Recognition of muconolactone Delta-isomerase by an antibody Fv

An arginine projects from a helix of muconolactone Delta-isomerase, amid a surface rich in acidic and small nonpolar side chains. This surface was the site for a designed antibody Fv. Every structure and binding effect described here was computed rather than measured.

Target sequence: MEFLVRTVNNLPPDTPPERREELRRAERARARELREAGILKRLWRVPGTTGTVGLYEAADATELHDALASLPMFPWMTITVEPLATHPQEREA

Starting design: VH: QVQLVQSGAEVKKPGASVKVSCKASGYTFTRYDIHWVRQAPGQGLEWMGYIFAKSGKTSYHQNFKDRVTMTRDTSISTAYMELSRLRSDDTAVYYCARGFVPAGKLGGLAIWGQGTTVTVSS VL: DIVMSQSPSSLSASVGDRVTITCKSSQSFDESFLARRYLAWYQQKPGKSPKLLIYWASNRASGVPDRFSGSGSGTDFTLTISSLQPEDFATYYCQQSFKGITFGQGTKLEIK

A model of the two together, with the target as the first chain:
Amino acid sequence: MEFLVRTVNNLPPDTPPERREELRRAERARARELREAGILKRLWRVPGTTGTVGLYEAADATELHDALASLPMFPWMTITVEPLATHPQEREA
Amino acid sequence: QVQLVQSGAEVKKPGASVKVSCKASGYTFTRYDIHWVRQAPGQGLEWMGYIFAKSGKTSYHQNFKDRVTMTRDTSISTAYMELSRLRSDDTAVYYCARGFVPAGKLGGLAIWGQGTTVTVSS
Amino acid sequence: DIVMSQSPSSLSASVGDRVTITCKSSQSFDESFLARRYLAWYQQKPGKSPKLLIYWASNRASGVPDRFSGSGSGTDFTLTISSLQPEDFATYYCQQSFKGITFGQGTKLEIK
């Protein structure tokens, strides 16, 4: 099942630079694990913002939530989720 | 319902091998690591290693690296742990356990099998 | 290996008591801001599989009563049972997952 996931990162601007870099490094490492598992399919930057759009594949909402909650930045993310169904045109051979 | 069901108790002689199975149900088997943890009588928990079910990639603790083999069969959602050249101090209960998060060990080991008693005696 | 040292090794307490078990790692989990994410606690009753109690140092697993709490940072972590119940008789283990996986040696809790 595929999900379109929109995030905004609200990490406080006064976060010490060394903590910010530690969080970014840990976030990249965890995202790589999710890509290797086939859960995180693709990421986009929303131009001019701290926002991202991600395409995720998970068996259900619980598996998706567990993946998102495992991201180091999760406590500072505002997240919206749009579940996606197969469009009839995509089933045509 | 998420569960891990292990094969039954084994009695082995020193020098033999044992292969314990761990059948998963209720979740997407290929998304998670399966870990193996053993517990000798009256002792604590000892981590042996893990296998990532999708790729079959393994990581073994140094103490078992030369004697343990972890495998899986994704068609039947089953993981296996084989320990060779058994000694009397390998007598223990062997557990399989699934990670809390997909593709990682963050948050610990959320789901445990019932355990398989392996007895090694002459 | 990172050694996880639990204290005490065993204790006896009465129903209703507040119990604290500590776990100390032999080294810091790298860049201590994330250290809590690598620490978990388990309960094991005789003849049973371990049960995850606490993940990420302070989050209760599903179905775990709120009398169980975890805290700590750096190298020092604690599990607290705020009001001990008869069903809490068990052995408790901490576990790190920063570098491989290592369990503490266990704390056996006996009810008087």
């Amino acid at each position: 099942m595929e999900f379109l996931v929109r995030t905004v990162n609200n990490l406080p601007p006064d976060t010490p630079p060394e903590r910010r870099e530690e969080l970014r490094r840990a976030e990249r490492a965890r995202a790589r694990e999710l890509r290797e598992a086939g859960i995180l399919k693709r990421l986009w930057r929303v131009p001019g913002t701290t926002g991202t759009v991600g395409l995720y594949e998970a068996a259900d909402a619980t598996e998706l939530h567990d993946a998102l909650a495992s991201l180091p930045m999760f406590p500072w993310m505002t997240i919206t989720v749009e579940p996606l169904a197969t469009h009839p045109q995509e089933r045509e051979a | 319902q998420v569960q891990l069901v292990q094969s039954g108790a084994e009695v082995k002689k020193p020098g033999a091998s044992v292969k314990v199975s761990c059948k998963a149900s209720g979740y997407t088997f290929t998304r998670y690591d399966i870990h193996w943890v053993r517990q000798a009588p009256g002792q604590g928990l000892e981590w042996m290693g893990y296998i990532f079910a999708k790729s079959g990639k393994t990581s073994y603790h140094q103490n078992f690296k030369d004697r343990v083999t972890m495998t899986r069969d994704t068609s039947i959602s089953t993981a296996y742990m084989e320990l060779s050249r058994l000694r009397s101090d390998d007598t223990a209960v062997y557990y399989c356990a699934r990670g809390f998060v997909p593709a990682g060990k963050l948050g610990g080991l959320a789901i445990w099998g019932q355990g398989t008693t392996v007895t090694v005696s002459s | 290996d990172i050694v996880m040292s639990q204290s005490p090794s065993s204790l006896s307490a009465s129903v209703g008591d507040r119990v604290t078990i500590t776990c100390k790692s032999s080294q810091s989990f790298d860049e201590s801001f994330l250290a809590r994410r690598y620490l978990a606690w388990y309960q094991q009753k005789p003849g049973k599989s371990p049960k995850l109690l606490i993940y990420w140092a302070s989050n209760r697993a599903s179905g775990v009563p709120d009398r169980f709490s975890g805290s700590g940072s750096g190298t020092d972590f604690t599990l607290t049972i705020s009001s001990l119940q008869p069903e809490d008789f068990a052995t408790y283990y901490c576990q790190q997952s920063f570098k491989g996986i290592t369990f503490g040696q266990g704390t056996k809790l006996e009810i008087k």

The prefixes H: and L: mark the binder's heavy and light chains, and target residues have no prefix. Numbering is sequential along each chain.

In the starting model, Arg30 hydrogen bonded to the backbone of H:Pro102 and H:Ala103 in CDR-H3. H:Arg31 formed a salt bridge with Glu63, and H:Phe52 rested on Ala37. CDR-L1 reached Arg19, Glu22 and the region around Ser70, where L:Trp56 of CDR-L2 also lay.

Round 1 combined H:Y32N, H:V101D and L:R37I. H:Tyr32 had grazed Glu63, H:Val101 had lain against Arg30 and Ser70, and L:Arg37 had touched Pro72 and hydrogen bonded to the Ser70 backbone. The calculation strongly disfavored the set. No reliable pose emerged, though a new carboxylate near Asp66 may have been repelled.

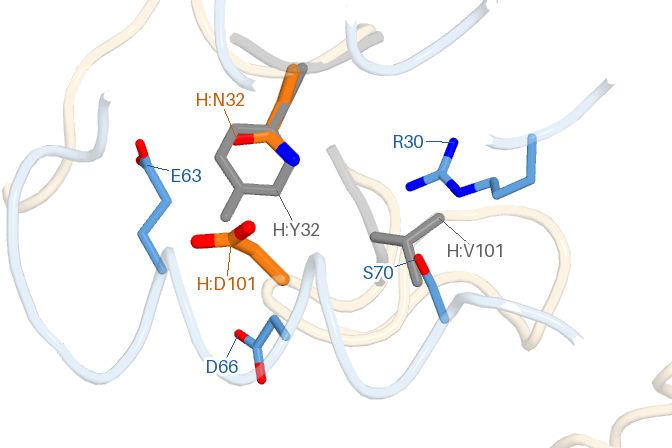
H:V101D and H:Y32N are laid onto the earlier pose near Arg30, Glu63, Asp66 and Ser70, with old side chains gray, new ones orange and target residues blue. Each close-up shows one of several predicted models, with close polar atoms joined by dashes; the text goes by what most predictions agree on, which may be fewer bonds.

Round 2 made L:R37I alone, removing the CDR-L1 arginine from Ser70 and Pro72. Predicted binding was about the same, and the mutation was not kept. Isoleucine found no lasting contact, while the heavy chain gained some with Ala37, Glu63 and Asp66. The previous loss therefore probably involved the heavy-chain mutations.

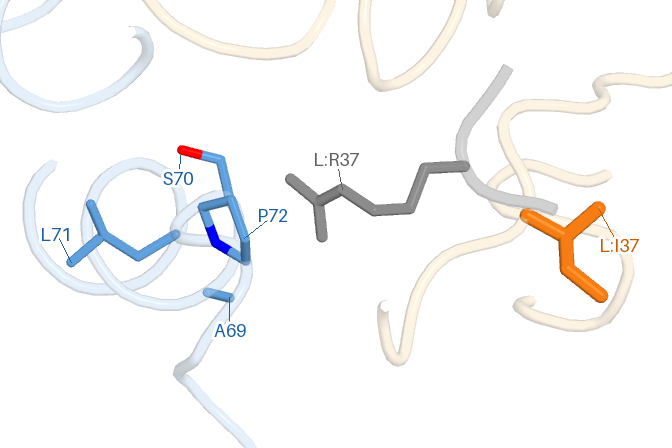
L:R37I is shown beside Ser70 and Pro72.

Round 3 introduced H:F100N and H:G104S in CDR-H3 and L:N59T in CDR-L2. Of the old residues, only the glycine had even brushed the target, at Arg30. Predicted binding was stronger, and this became the working design. H:Asn100 and H:Ser104 lightly touched Asp66 and Arg30, respectively, and L:Thr59 stayed clear. H:Tyr32 settled against Glu63 and H:Lys54 against Ala37, while H:Val101 loosened. Those added contacts had also appeared in round 2 without benefit, so the cause remained uncertain.

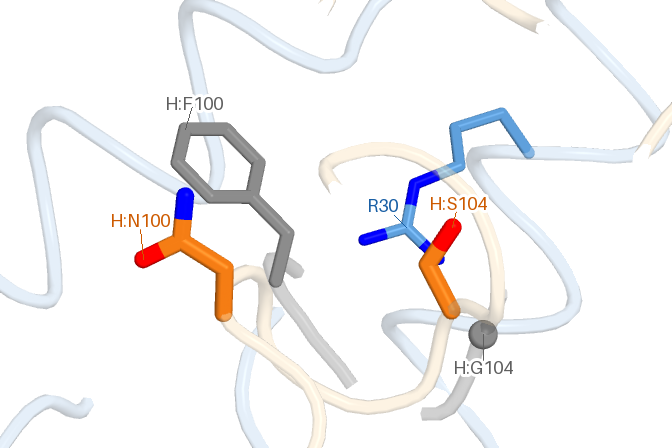
H:G104S and H:F100N are shown with Arg30.

In round 4, H:A103Y replaced the alanine whose backbone bonded to Arg30. Predicted binding was far weaker. The variant could not be placed with confidence, perhaps because an aromatic ring had no room against the helix bearing Glu33 and Leu34.

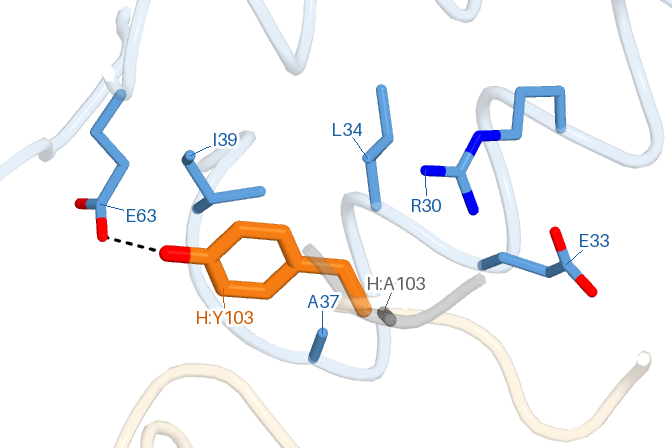
H:A103Y is shown among Arg30, Glu33, Leu34 and Ala37.

Round 5 joined H:R31N, H:V101I and H:A103R. In the working design, H:Arg31 formed salt bridges with Glu57 and Glu63, H:Val101 skimmed Arg30, Asp66 and Ser70, and H:Ala103 held Arg30. The combination was heavily disfavored by the calculation and had no dependable pose. Crowding by H:Arg103 was a plausible cause, but was not isolated.

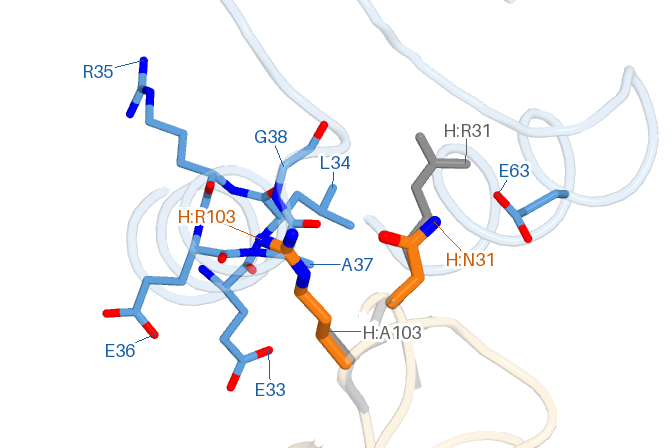
H:R31N and H:A103R are overlaid on the earlier pose near Glu33, Ala37 and Glu63.

Round 6 tried H:K105R at a CDR-H3 position with no stable target contact. The calculation was indifferent, and lysine stayed. Arginine found no partner either, as might be expected of a charge-conserving exchange away from the target.

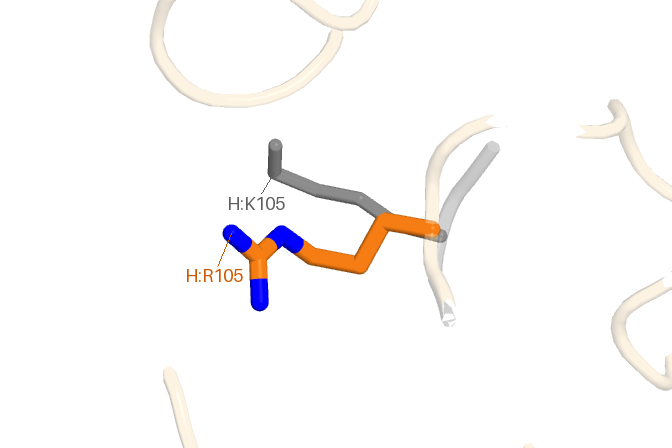
H:K105R is shown with no target residue near enough to draw.

In round 7, L:W56L replaced the tryptophan lying over Ala69 and Ser70. Predicted binding weakened. Leucine made no persistent contact, suggesting that this stretch of helix needed the reach and broad face of the indole ring.

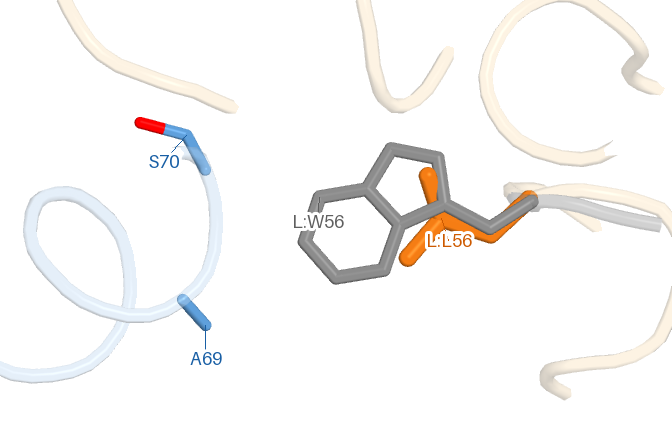
L:W56L is shown with Ala69 and Ser70.

Round 8 made H:A103T, again at the alanine bonded through its backbone to Arg30. The calculation disfavored it. Threonine kept that bond, added hydrogen bonds to Arg30 and the Glu33 backbone, and touched Ala37. However, packing was lost between H:Tyr32 and Glu63 and between L:Arg37 and Ser70. The branched side chain may have gained local contacts at the expense of the wider fit.

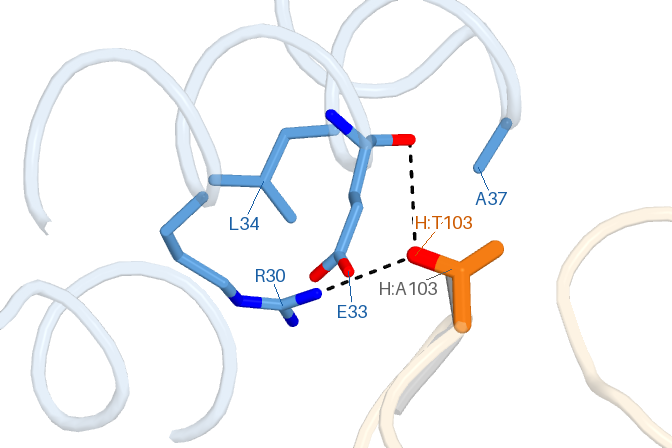
H:A103T is shown with Arg30, Glu33, Leu34 and Ala37.

Round 9 combined H:Y32N, H:K54T and L:S32Y. The tyrosine had hydrogen bonded to Glu63, the CDR-H2 lysine had leaned on Ala37, and the CDR-L1 serine had grazed Glu22. Much weaker binding was predicted, with no trustworthy pose. Asparagine may have been too short to reach Glu63, although here, as in round 1, other mutations accompanied it.

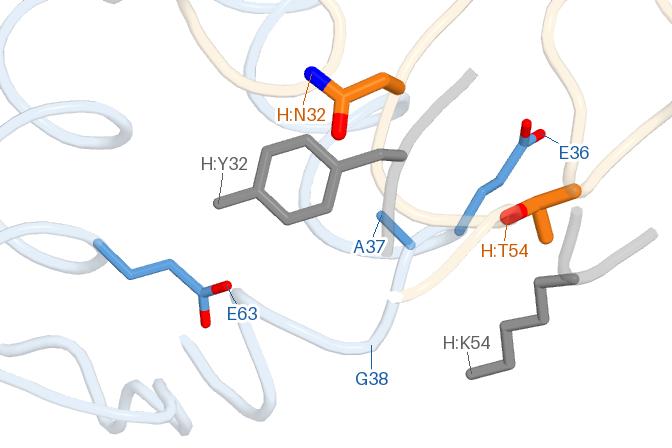
H:K54T and H:Y32N are shown near Ala37 and Glu63.

In round 10, H:S104T added a methyl group to the serine at the edge of Arg30. Predicted binding hardly moved, and serine was retained. Threonine pressed more closely on Arg30, but the contact brought no evident advantage.

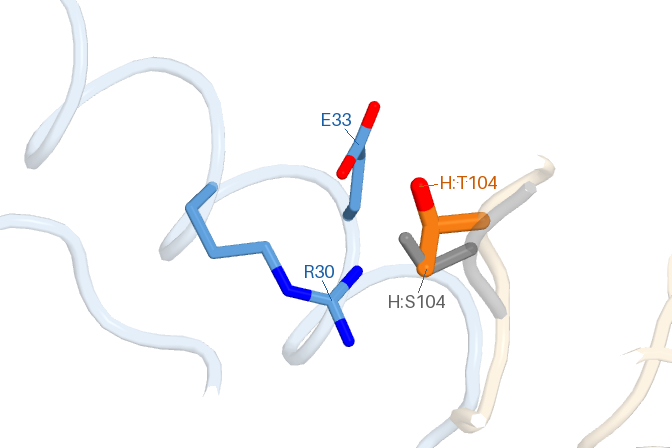
H:S104T is shown beside Arg30 and Glu33.

Round 11 made H:R31Y in CDR-H1, where arginine lay against Ile39 and Ala58 and paired with Glu57 and Glu63. This mutation was disfavored by the calculation. Its pose was uncertain, but tyrosine gave up the positive charge and may have been too bulky to fit.

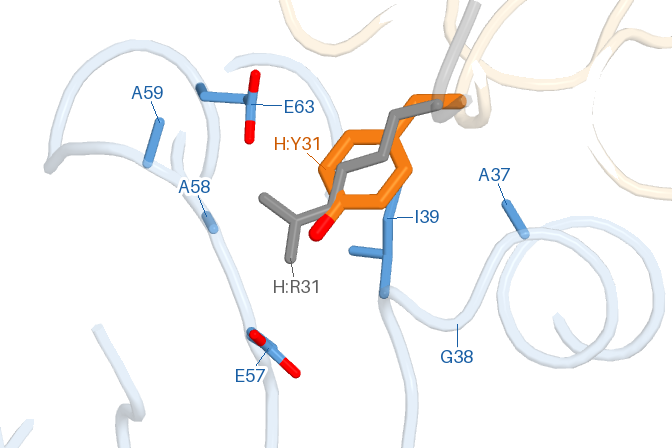
H:R31Y is shown among Ile39, Glu57, Ala58 and Glu63.

Round 12 tested L:F33Q, at a CDR-L1 ring resting on Arg19 and Leu23. Predicted binding was essentially unchanged, and phenylalanine stayed. Glutamine only brushed Arg19 and Trp76, so the aromatic packing apparently contributed little.

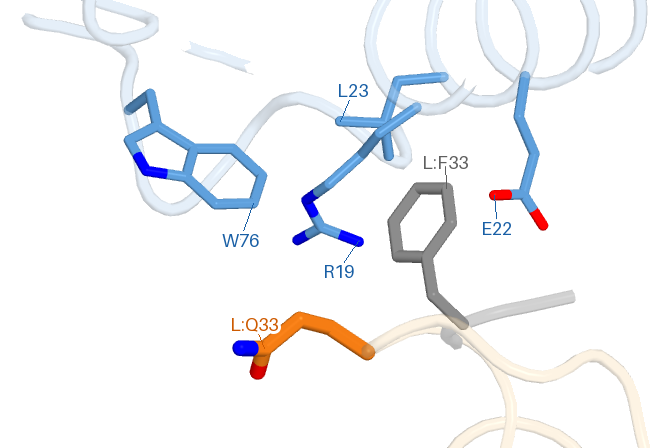
L:F33Q is shown with Arg19, Glu22, Leu23 and Trp76.

In round 13, L:W56E put a carboxylate in place of the indole covering Ala69 and Ser70. Weaker binding was predicted, and no convincing pose was found. Since neutral leucine had also lost ground, removal of the ring was a simpler explanation than charge alone.

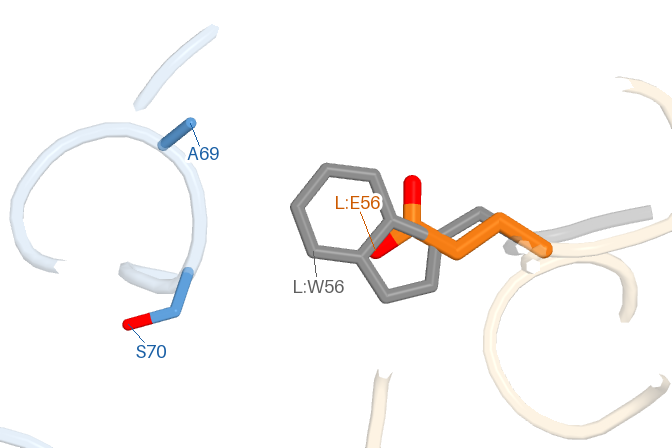
L:W56E is shown with Ala69 and Ser70.

Round 14 made H:R31H, replacing the arginine paired with Glu57 and Glu63. The calculation strongly favored it, and it entered the working design. Histidine lay against Ile39 and Glu63 and hydrogen bonded to the latter. H:Pro102 gained contact with Asp66, while the light chain lost some packing on Ala69 and Ser70. A compact polar ring probably suited this spot better than the long arginine or larger tyrosine, even without salt bridges.

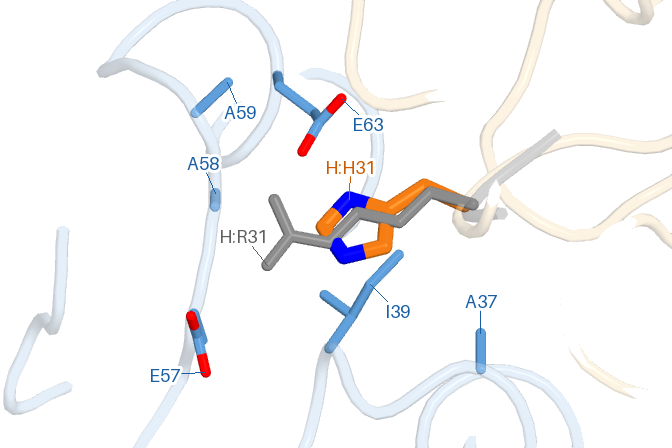
H:R31H is shown among Ile39, Glu57 and Glu63.

In round 15, L:R37M removed the arginine hydrogen bonded to the Ser70 backbone. The calculation showed no real preference, and arginine remained. Methionine just reached Ser70, while L:Trp56 regained Ala69 and H:Pro102 met Glu63. As with isoleucine, the hydrogen bond appeared dispensable.

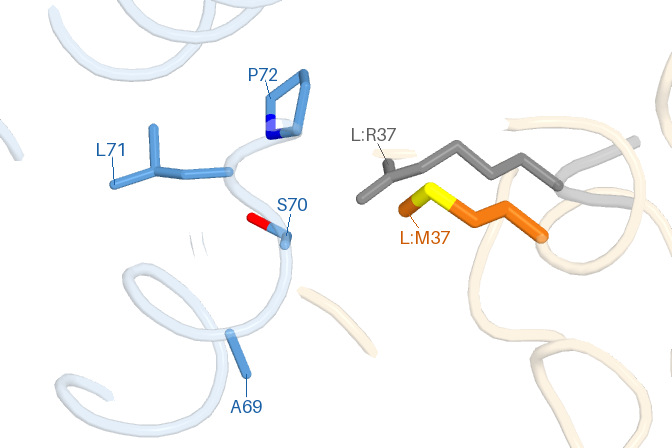
L:R37M is shown near Ala69, Ser70 and Pro72.

Round 16 combined H:H31K, H:K54I and H:A103K, at residues that had contacted Glu63, Ala37 and Arg30, respectively. Predicted binding was much weaker, and the complex could not be modelled reliably. Loss of the histidine and crowding by H:Lys103 were both plausible causes, but the mutations' effects could not be separated.

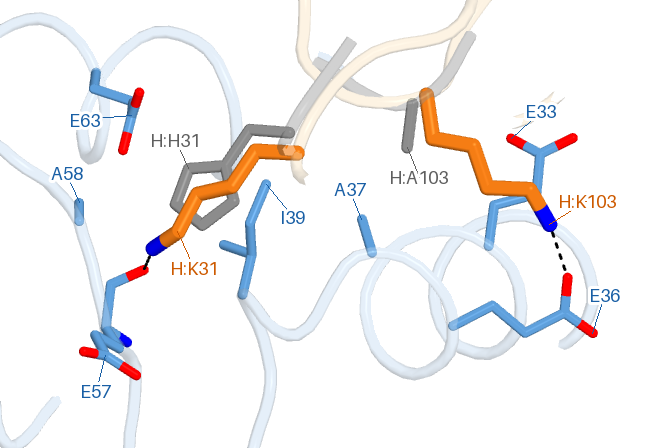
H:H31K and H:A103K are shown near Glu33, Ala37, Ile39 and Glu63.

Round 17 made H:V101I alone, enlarging the CDR-H3 valine that skimmed Arg30, Asp66 and Ser70. Stronger binding was predicted, and the mutation was kept. Isoleucine made the same glancing contacts, which left the gain unexplained. Its benefit here suggested that its companions had caused the loss in round 5.

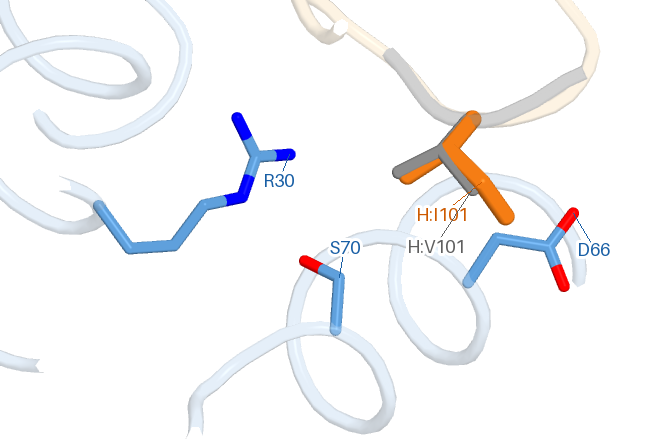
H:V101I is shown with Arg30, Asp66 and Ser70.

This last working design was the best overall, with far stronger predicted binding than the start and a confidently modelled interface. It carried H:R31H, H:F100N, H:V101I, H:G104S and L:N59T.

Final design: VH: QVQLVQSGAEVKKPGASVKVSCKASGYTFTHYDIHWVRQAPGQGLEWMGYIFAKSGKTSYHQNFKDRVTMTRDTSISTAYMELSRLRSDDTAVYYCARGNIPASKLGGLAIWGQGTTVTVSS VL: DIVMSQSPSSLSASVGDRVTITCKSSQSFDESFLARRYLAWYQQKPGKSPKLLIYWASTRASGVPDRFSGSGSGTDFTLTISSLQPEDFATYYCQQSFKGITFGQGTKLEIK

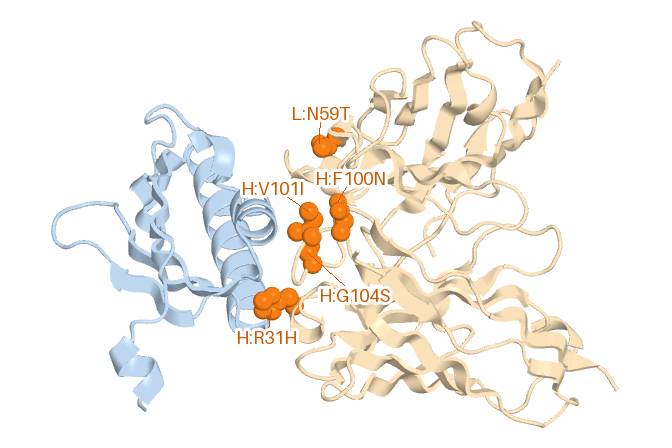
The final complex is shown with the target pale blue, the binder pale orange and the side chains that differ from the start as orange spheres.

Against this target, the predictions favored a binder that offered Arg30 the backbone of H:Pro102 and H:Ala103, with the latter side chain kept small. They favored the compact, hydrogen-bonding ring of H:His31 at Ile39 and Glu63, the broad ring of L:Trp56 over Ser70, and the slightly larger aliphatic H:Ile101 over valine. H:Tyr32 on Glu63, and H:Phe52 and H:Lys54 on Ala37, supported the modelled interface, though none was tested alone. H:Asn100, H:Ser104 and L:Thr59 were favored as a group.

L:Phe33, L:Arg37, H:Ser104 and H:Lys105 tolerated the single replacements tried. The predictions disfavored enlarging H:Ala103, replacing the ring of L:Trp56, or putting tyrosine where H:His31 sat. Fit seemed to matter more than extra hydrogen bonds or positive charge, even on this acidic surface.